Antibody replacements against YfiB

The target is the outer-membrane lipoprotein YfiB from Pseudomonas aeruginosa.

Target sequence: CQTKPPQTGLSAEQIAVLQEQGFELRDEGWEFGMSSKVLFGNNLDRLNPDSRNTLTKIARALLAVDIDKVRLEGHTDNYGDEGYNQKLSERRAESVAAVFREAGMPAANIEVRGLGMSKPVADNKTRAGRSENRRVAIIVPAE

Starting antibody Fv, with heavy (HC) and light (LC) chains each numbered sequentially: VH: QVQLVQSGAEVKKPGASVKVSCKAFGYILTDYGIHWVRQAPGQGLEWVGWISGSSGRTNYAQKFQGRVTMTRDTSISTAYMELSRLRSDDTAVYYCARTSTLVNGGGIWGQGTMVTVSS VL: DIQMTQSPSSVSASVGDRVTIACRASESVEINLNWYQQRPGKAPQLLIYAASYLQSGVPSRFSGSGSGTDFTLTINSLQPEDFATYYCQQYEDESRTFGGGTKLEIK

The two are predicted to dock like this:
């Protein structure tokens, strides 16, 4: 008698792929962050070819195990105007979203958020901390 | 269209204070930050500080900490910079400049306000 | 504070010339650098943002390049209205320092 409700979490296979790709479990789900310097190099919001290739591989690995829903969050350090930072972070997350759509992830399943400086992960008082805060996070919901 | 209009020239004695205004036209003051930059006669540009559009958070150049206050009155679409304990080397043209969603820094500039400090 | 050094401090050139102006930062500012033009008696105006992005309305004869610590502003085919002083400004850190300026004089 195997009449049971639909699965409400990620399978062991899905979790294994997330771990293999470098995702770590956080409060809002499985998260993988990529620095803005790695993603964009010397561009404001245009991905360099190497980062595009890496993101394509991540998207395909997720799709191969039926993970077809993500949230992409752009983040900045706290230097500069909050409105400018919010818009820049949104454009950066959208550039990543475009790669995920091209890899085949349904557009309706890709959520983009530009969070600007509102959620630091490191100390903005140090150069190293600001560099860590300038990132795009890929989040796969645990639910 | 979008424009920043500053208050007129001021002459002050050493030890006094000056408050320069920057009235915004053609946009909502809280949507963008305002930078203040000064230029002494015959000299280059010097950043004084900044006030955030959305939050009103301020950041001042170290040189001006304790002497400058930047505020805004959103009901009249005006930003202010007040500099206290003036001395002769504060003589300069003071500019306000607005940021934008594309530019971190001064995209649109006011016409400047000459502040002369002399005994 | 990140120090910004501009060179040369002045330059004379003829209409039609190609002029380059350098700006060097004491530590990396990545691409967080603006270029401004200031004509005599006028407020500064933005030319280039994020090291290489041309501000709307600025003639295409202006271009910016560089990243990290070394940046250049280039004016191709100099025009009479380009007589001005040019400033770089970094916005990598809170000091937001300007370079000392480069005065462009037209022969």
């Amino acid at each position: 008698c195997q009449t049971k409700p639909p699965q409400t979490g990620l399978s062991a296979e899905q979790i294994a792929v997330l771990q293999e790709q470098g995702f770590e479990l956080r409060d809002e789900g499985w998260e993988f962050g990529m620095s803005s310097k790695v993603l964009f190099g010397n561009n404001l919001d245009r991905l360099n070819p190497d980062s595009r290739n890496t993101l394509t591989k991540i998207a395909r690995a997720l799709l191969a195990v039926d993970i077809d829903k993500v949230r992409l969050e752009g983040h900045t350090d706290n230097y500069g105007d909050e409105g400018y930072n919010q818009k820049l972070s949104e454009r950066r997350a959208e550039s990543v979203a475009a790669v995920f759509r091209e890899a085949g992830m349904p557009a309706a399943n890709i959520e983009v958020r530009g969070l600007g400086m509102s959620k630091p992960v490191a100390d903005n008082k140090t150069r190293a901390g600001r560099s860590e805060n300038r990132r795009v996070a890929i989040i796969v919901p645990a639910e | 269209q979008v424009q920043l209009v500053q208050s007129g020239a001021e002459v002050k004695k050493p030890g006094a204070s000056v408050k320069v205004s920057c009235k915004a036209f053609g946009y909502i003051l809280t949507d963008y930050g305002i930078h203040w930059v000064r230029q002494a006669p015959g000299q280059g540009l010097e950043w004084v500080g900044w006030i955030s559009g959305s939050s009103g958070r301020t950041n001042y150049a170290q040189k001006f900490q304790g002497r400058v206050t930047m505020t805004r009155d959103t009901s009249i679409s005006t930003a202010y910079m007040e500099l206290s304990r003036l001395r002769s080397d504060d003589t300069a043209v003071y500019y306000c400049a607005r940021t934008s969603t594309l530019v971190n820094g001064g995209g649109i500039w006011g016409q400047g306000t000459m502040v002369t400090v002399s005994s | 504070d990140i120090q910004m050094t501009q060179s040369p401090s002045s330059v004379s050139a003829s209409v039609g010339d190609r002029v380059t102006i350098a700006c060097r930062a004491s530590e990396s500012v990545e691409i967080n650098l603006n270029w401004y033009q200031q004509r005599p008696g006028k407020a500064p105006q933005l030319l280039i943002y994020a090291a290489s992005y041309l501000q709307s309305g600025v003639p295409s004869r202006f271009s910016g390049s560089g990243s990290g610590t070394d940046f250049t502003l280039t004016i191709n085919s100099l025009q009479p209205e380009d007589f001005a002083t040019y400033y770089c400004q970094q916005y990598e850190d809170e000091s937001r320092t300007f370079g000392g300026g480069t005065k462009l004089e037209i022969k």

All structures and binding outcomes here are computed predictions, not measurements.

Step 1. What do HC p.Arg57Leu and LC p.Tyr53Leu do to the starting design, the first reference?

Result: A large predicted loss. HC Arg57 forms a salt bridge with target Glu82 and hydrogen bonds to the backbone of target Asn78 and Gly80. LC Tyr53 rests on target Leu44 and hydrogen-bonds to its backbone. Leucine side chains cannot make these polar links, a plausible cause, although the variant cannot be placed reliably on the target.

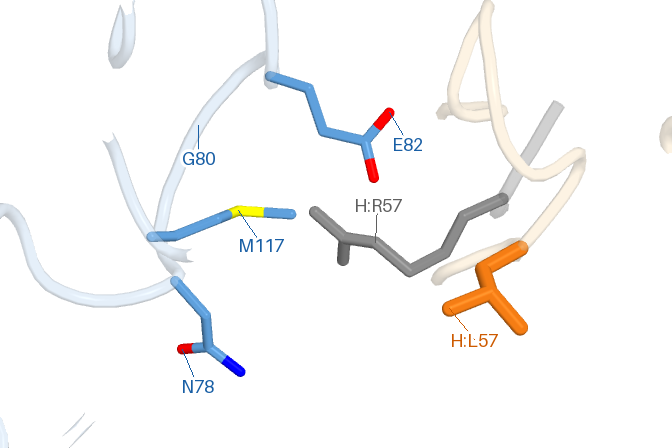
HC p.Arg57Leu, with the old side chain gray, the new one orange, and target Asn78, Gly80, Glu82 and Met117 blue. Each close-up shows one of several predicted models, with close polar atoms joined by dashes; the description keeps to bonds found in a majority of the models.

Step 2. How do HC p.Ser100Phe and LC p.Glu30Arg fare?

Result: The prediction is essentially unchanged, so the reference stays. Either side chain at HC 100 only grazes target Tyr84. LC Arg30 puts a positive charge beside target Arg134, where glutamate makes a salt bridge. New contacts from HC Leu102 to target Leu44, Leu88 and Arg91 may offset this.

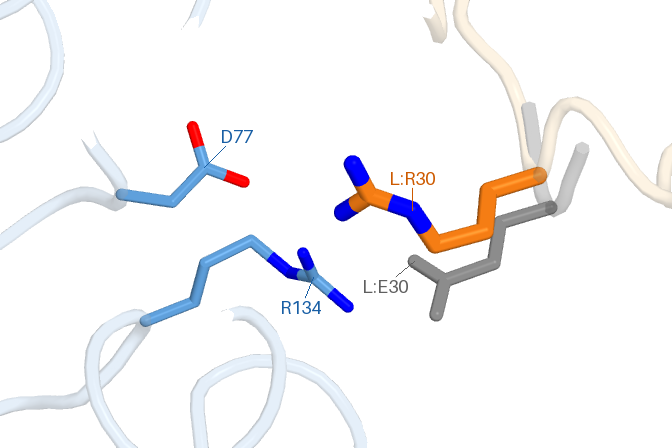
LC p.Glu30Arg with target Asp77 and Arg134.

Step 3. What follows from LC p.Asp93Glu and LC p.Arg96Pro?

Result: The predicted loss is large, and neither is kept. In the reference, LC Asp93 lies against target Tyr79, while LC Arg96 brushes target Tyr79 and Gly80. Proline may distort their shared loop, but no dependable arrangement emerges, and the two effects cannot be separated.

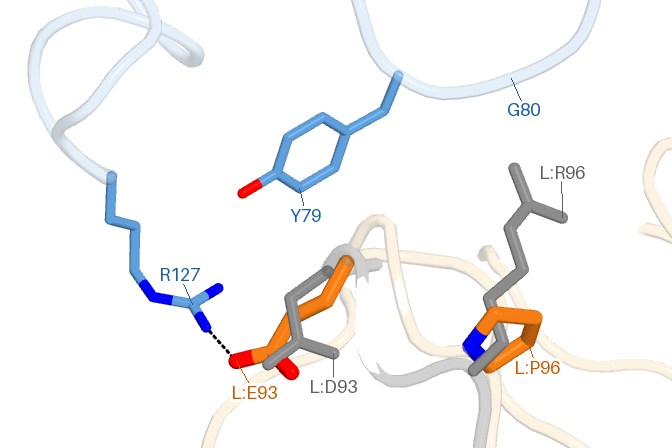
LC p.Asp93Glu and LC p.Arg96Pro with target Tyr79, Gly80 and Arg127.

Step 4. What about HC p.Val103Ser with LC p.Tyr53Leu?

Result: This pair brings a predicted loss and is dropped. HC Val103 has little contact with target Tyr84, whereas LC Tyr53 holds target Leu44 through packing and a hydrogen bond. The new contacts are uncertain. Two losses now involve removing this tyrosine, though neither isolates it.

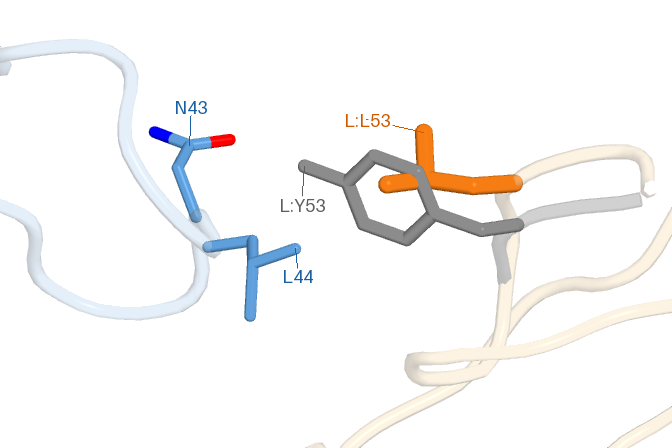
LC p.Tyr53Leu with target Asn43 and Leu44.

Step 5. How does the design respond to LC p.Ala50Arg and LC p.Glu94Ile?

Result: With a large predicted loss, leaving the start as the reference. There, LC Ala50 sits against target Leu44 and LC Glu94 against target Tyr79. A long, charged arginine may fit poorly beside the nonpolar leucine, but the modelled complex is too uncertain to show this.

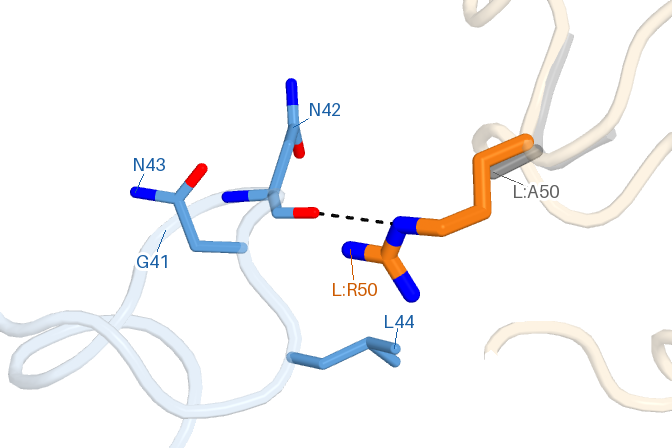
LC p.Ala50Arg, with the old binder laid onto the new pose, near target Asn42, Asn43 and Leu44.

Step 6. What happens with HC p.Thr99Ser and HC p.Thr101Glu?

Result: A predicted gain makes this the reference. HC 99 still skims target Asp81. HC Glu101, like threonine, lies against target Lys87 and makes a backbone hydrogen bond with target Arg91. A negative charge may suit these basic neighbours, but the unchanged contacts do not explain the gain.

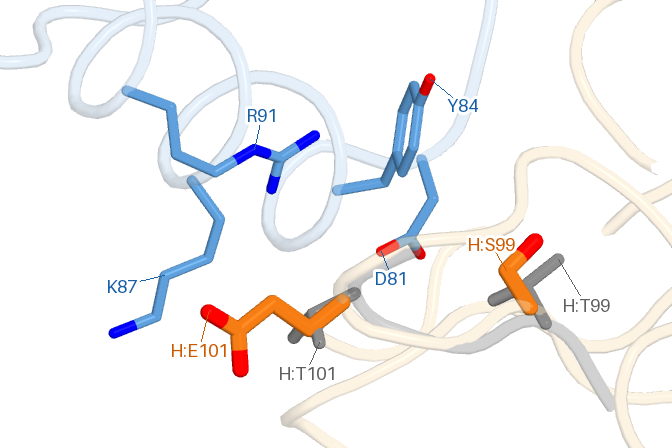
HC p.Thr101Glu and HC p.Thr99Ser with target Asp81, Tyr84, Lys87 and Arg91.

Step 7. Where do HC p.Asn104Phe and LC p.Ser28Gln lead?

Result: To no clear predicted change, and neither is kept. HC Phe104 extends the contact with target Tyr84 to target Gly80 and Asp81, without evident net benefit. LC Gln28 retains the hydrogen bond to target Arg127, as is reasonable for a backbone interaction.

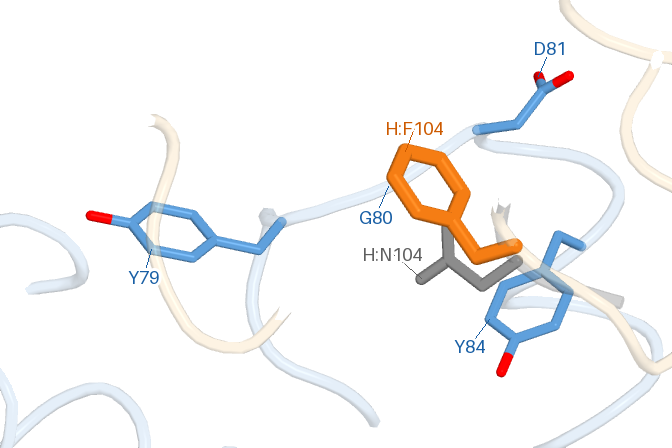
HC p.Asn104Phe with target Tyr79, Gly80, Asp81 and Tyr84.

Step 8. What is the effect of HC p.Ser55Asn and HC p.Gly107Ala?

Result: Predicted binding stays about level, and the reference stands. HC Asn55, another small polar residue, preserves serine's hydrogen bond to target Glu82. Neither residue at HC 107 makes lasting contact with the target.

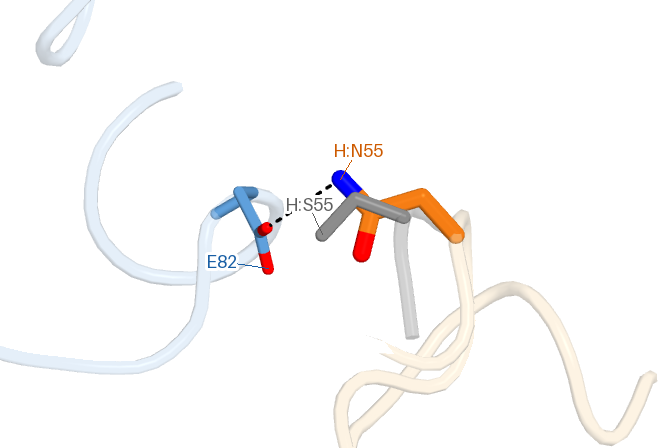
HC p.Ser55Asn with target Glu82.

Step 9. How do HC p.Ser54Lys and HC p.Leu102Pro compare with the reference?

Result: They give a predicted loss and are discarded. HC 54 loses its faint contact with target Glu82. HC Pro102 meets target Leu44 and makes a backbone hydrogen bond with target Tyr84, which leucine only grazes. However, HC Glu101 comes away from target Lys87 and LC Ile31 from target Leu44, suggesting a rearrangement that costs more than it adds.

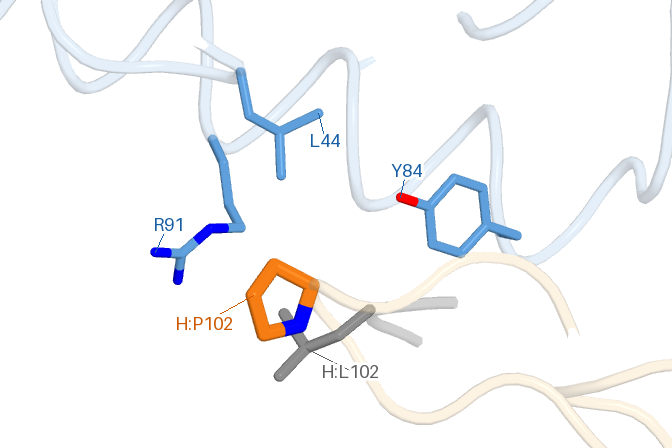
HC p.Leu102Pro with target Leu44, Tyr84 and Arg91.

Step 10. What comes of LC p.Tyr53Asn and LC p.Asp93Val?

Result: Probably a predicted loss, so the reference stays. LC Val93 contacts target Tyr79 more fully than aspartate does. The shorter LC Asn53, however, scarcely reaches target Leu44 and lacks tyrosine's hydrogen bond, which may outweigh that. HC Trp50 also loses its packing against target Gly80 and Asp81.

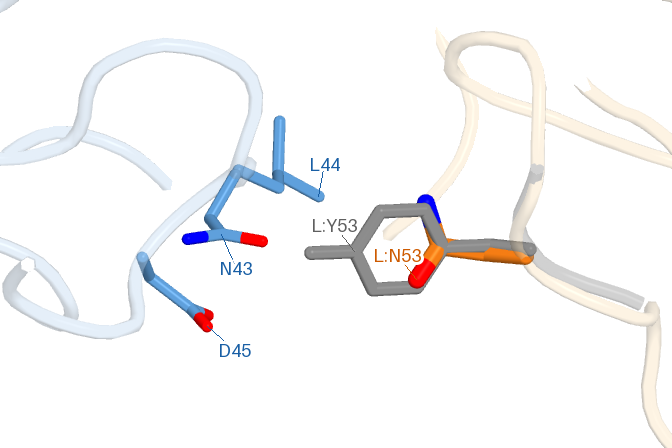
LC p.Tyr53Asn with target Asn43, Leu44 and Asp45.

Step 11. What if HC p.Ser52Val accompanies LC p.Tyr53Asn?

Result: A loss is predicted, and both are dropped. HC Val52 lacks the hydroxyl that bonds to target Glu82 and only brushes target Asp81. LC Asn53 gives up tyrosine's hold on target Leu44. Two separate patches lose contacts, and either could be responsible.

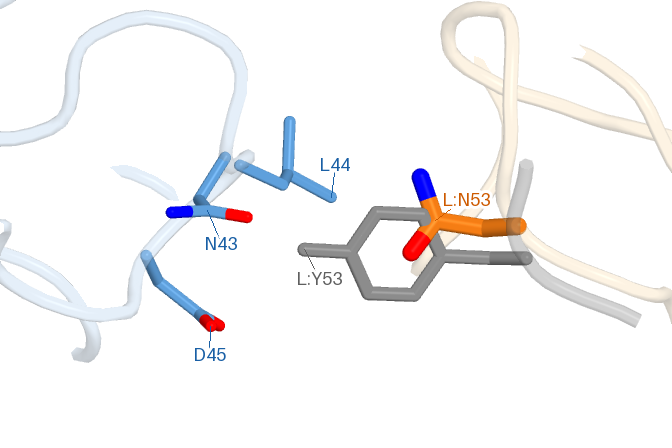
LC p.Tyr53Asn with target Asn43, Leu44 and Asp45.

Step 12. What do HC p.Tyr32Arg and HC p.Leu102Met bring?

Result: The prediction hardly moves, and the reference is retained. HC 32 remains at the fringe of target Asp81. The flexible HC Met102 settles against target Arg91, which leucine only skims, but the added contact brings no apparent advantage.

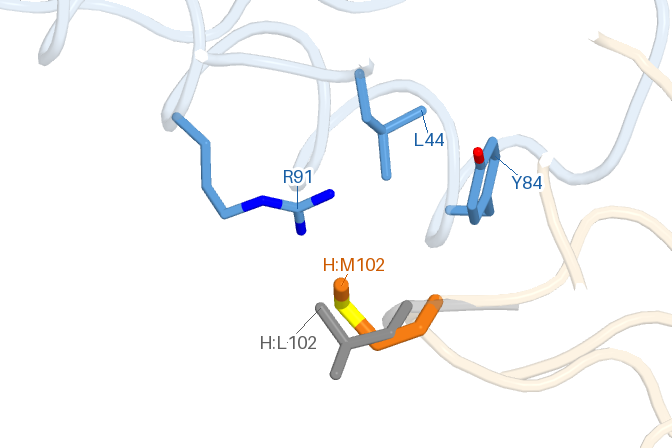
HC p.Leu102Met with target Leu44, Tyr84 and Arg91.

Step 13. How do HC p.Gly53His and LC p.Glu94Ile fare?

Result: The pair yields a predicted gain and becomes the reference. HC His53 makes no lasting contact, where glycine grazes target Asp81. LC Ile94 lies against target Tyr79 as glutamate does, and a nonpolar side chain plausibly suits that ring better. LC Tyr49 also gains contact with target Leu44. Since isoleucine is accepted here, LC Arg50 looks the likelier cause of the loss in step 5.

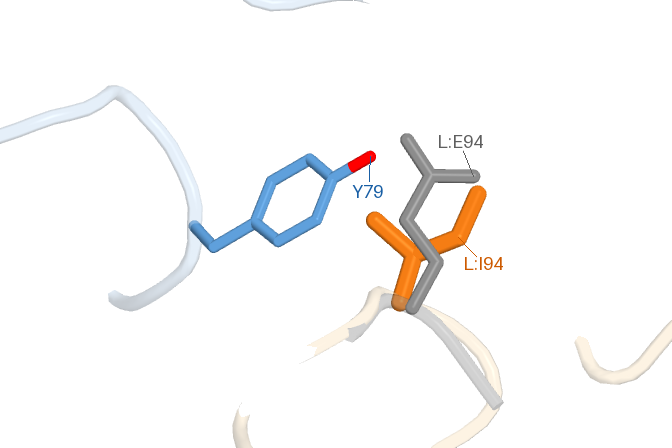
LC p.Glu94Ile with target Tyr79.

Step 14. What follows from HC p.His53Gly and LC p.Arg96Glu?

Result: A predicted gain, and both carry forward. The restored HC Gly53 has no stable contact either, so histidine appears dispensable. LC Glu96 only brushes target Gly80, losing arginine's faint touch on target Tyr79. Elsewhere, HC Trp50 and HC Asn104 gain hydrogen bonds to target Asp81, so the benefit may be indirect.

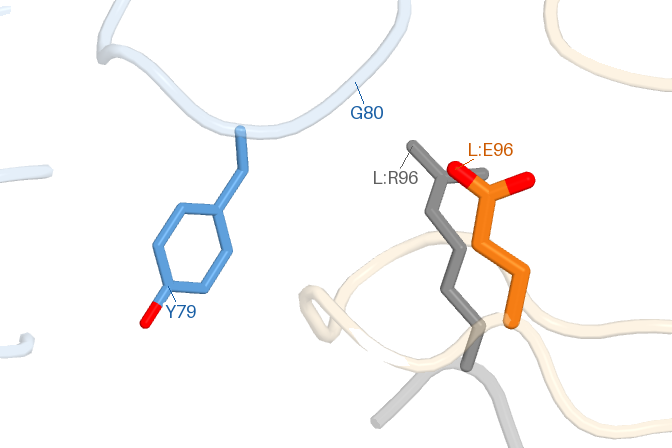
LC p.Arg96Glu with target Tyr79 and Gly80.

Step 15. What happens with HC p.Ser54Lys and LC p.Glu30Asp?

Result: The predicted gain is slight, but it sets a new reference. HC Lys54 gives up the hydrogen bond that serine now makes with target Glu82. The shorter acid at LC 30 switches its salt bridge from target Arg134 to target Lys37. That pairing may be preferable, though neither replacement is tested alone.

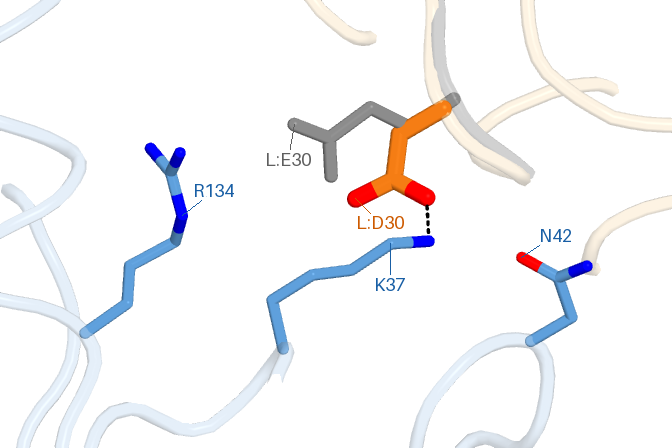
LC p.Glu30Asp with target Lys37, Asn42 and Arg134.

Step 16. What about HC p.Leu102Gly with LC p.Tyr49Leu?

Result: A large predicted loss rules the pair out. In the reference, HC Leu102 lightly touches target Tyr84 and Arg91, and LC Tyr49 rests on target Leu44. Glycine may loosen the HC loop, and leucine may be a poor substitute for the ring, but the variant has no reliable placement to confirm either idea.

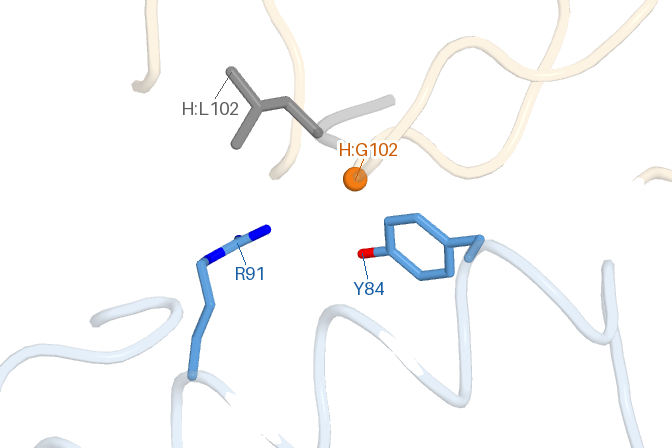
HC p.Leu102Gly with target Tyr84 and Arg91.

Step 17. Where do LC p.Asp30Glu and LC p.Ile94Glu lead?

Result: To a large predicted loss, so the reference holds. LC Glu30 swings from target Lys37 back to target Arg134, and LC Glu94 still meets target Tyr79. Salt bridges from HC Arg57 to target Glu82 and from LC Glu27 to target Arg127 disappear. Together with step 13, this suggests a preference for isoleucine at LC 94, without isolating it.

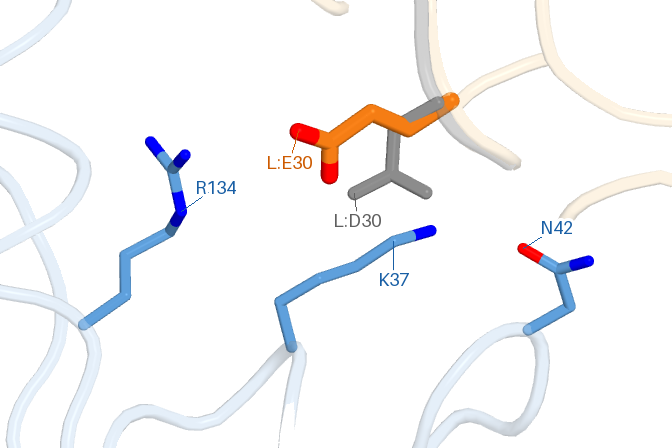
LC p.Asp30Glu with target Lys37, Asn42 and Arg134.

The best design is the reference from step 15, a large predicted gain over the start with a confidently modelled interface. It carries HC p.Ser54Lys, HC p.Thr99Ser, HC p.Thr101Glu, LC p.Glu30Asp, LC p.Glu94Ile and LC p.Arg96Glu.

Final sequence: VH: QVQLVQSGAEVKKPGASVKVSCKAFGYILTDYGIHWVRQAPGQGLEWVGWISGKSGRTNYAQKFQGRVTMTRDTSISTAYMELSRLRSDDTAVYYCARSSELVNGGGIWGQGTMVTVSS VL: DIQMTQSPSSVSASVGDRVTIACRASESVDINLNWYQQRPGKAPQLLIYAASYLQSGVPSRFSGSGSGTDFTLTINSLQPEDFATYYCQQYEDISETFGGGTKLEIK

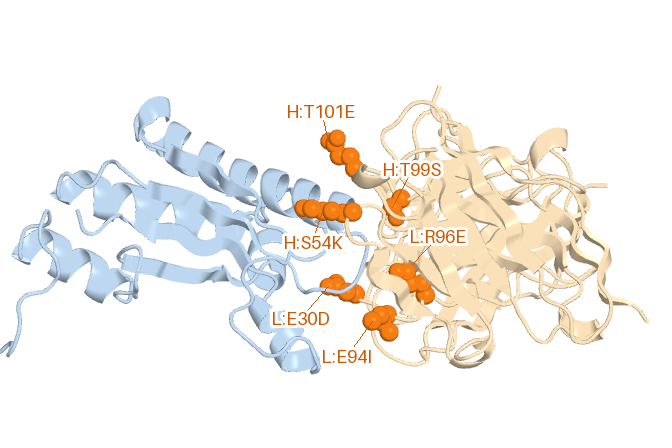
The final complex, with the target pale blue, the binder pale orange, and side chains that differ from the start as orange spheres.

What does YfiB want from a binder? The predictions favor polar partners around target Asp81 and Glu82. HC Ser52, Ser55 and Arg57 engage the glutamate, with asparagine tolerated at HC 55, while HC Gly33, Trp50, Ser99 and Asn104 surround the aspartate. Around target Leu44, they favor the aromatic LC Tyr49 and Tyr53, the small LC Ala50 and the nonpolar LC Ile31. Target Tyr79 appears to prefer a nonpolar neighbour at LC 94.

The favored design also sets acids against the target's basic residues: HC Glu101 by Lys87 and Arg91, LC Asp30 by Lys37, and LC Glu27 and Glu92 by Arg127.

Because all replacements come in pairs, the cautions are inferences. The predictions argue against removing the polar groups at HC 52 and 57, replacing the tyrosines at LC 49 and 53, or putting arginine at LC 50, proline at LC 96, or proline or glycine at HC 102.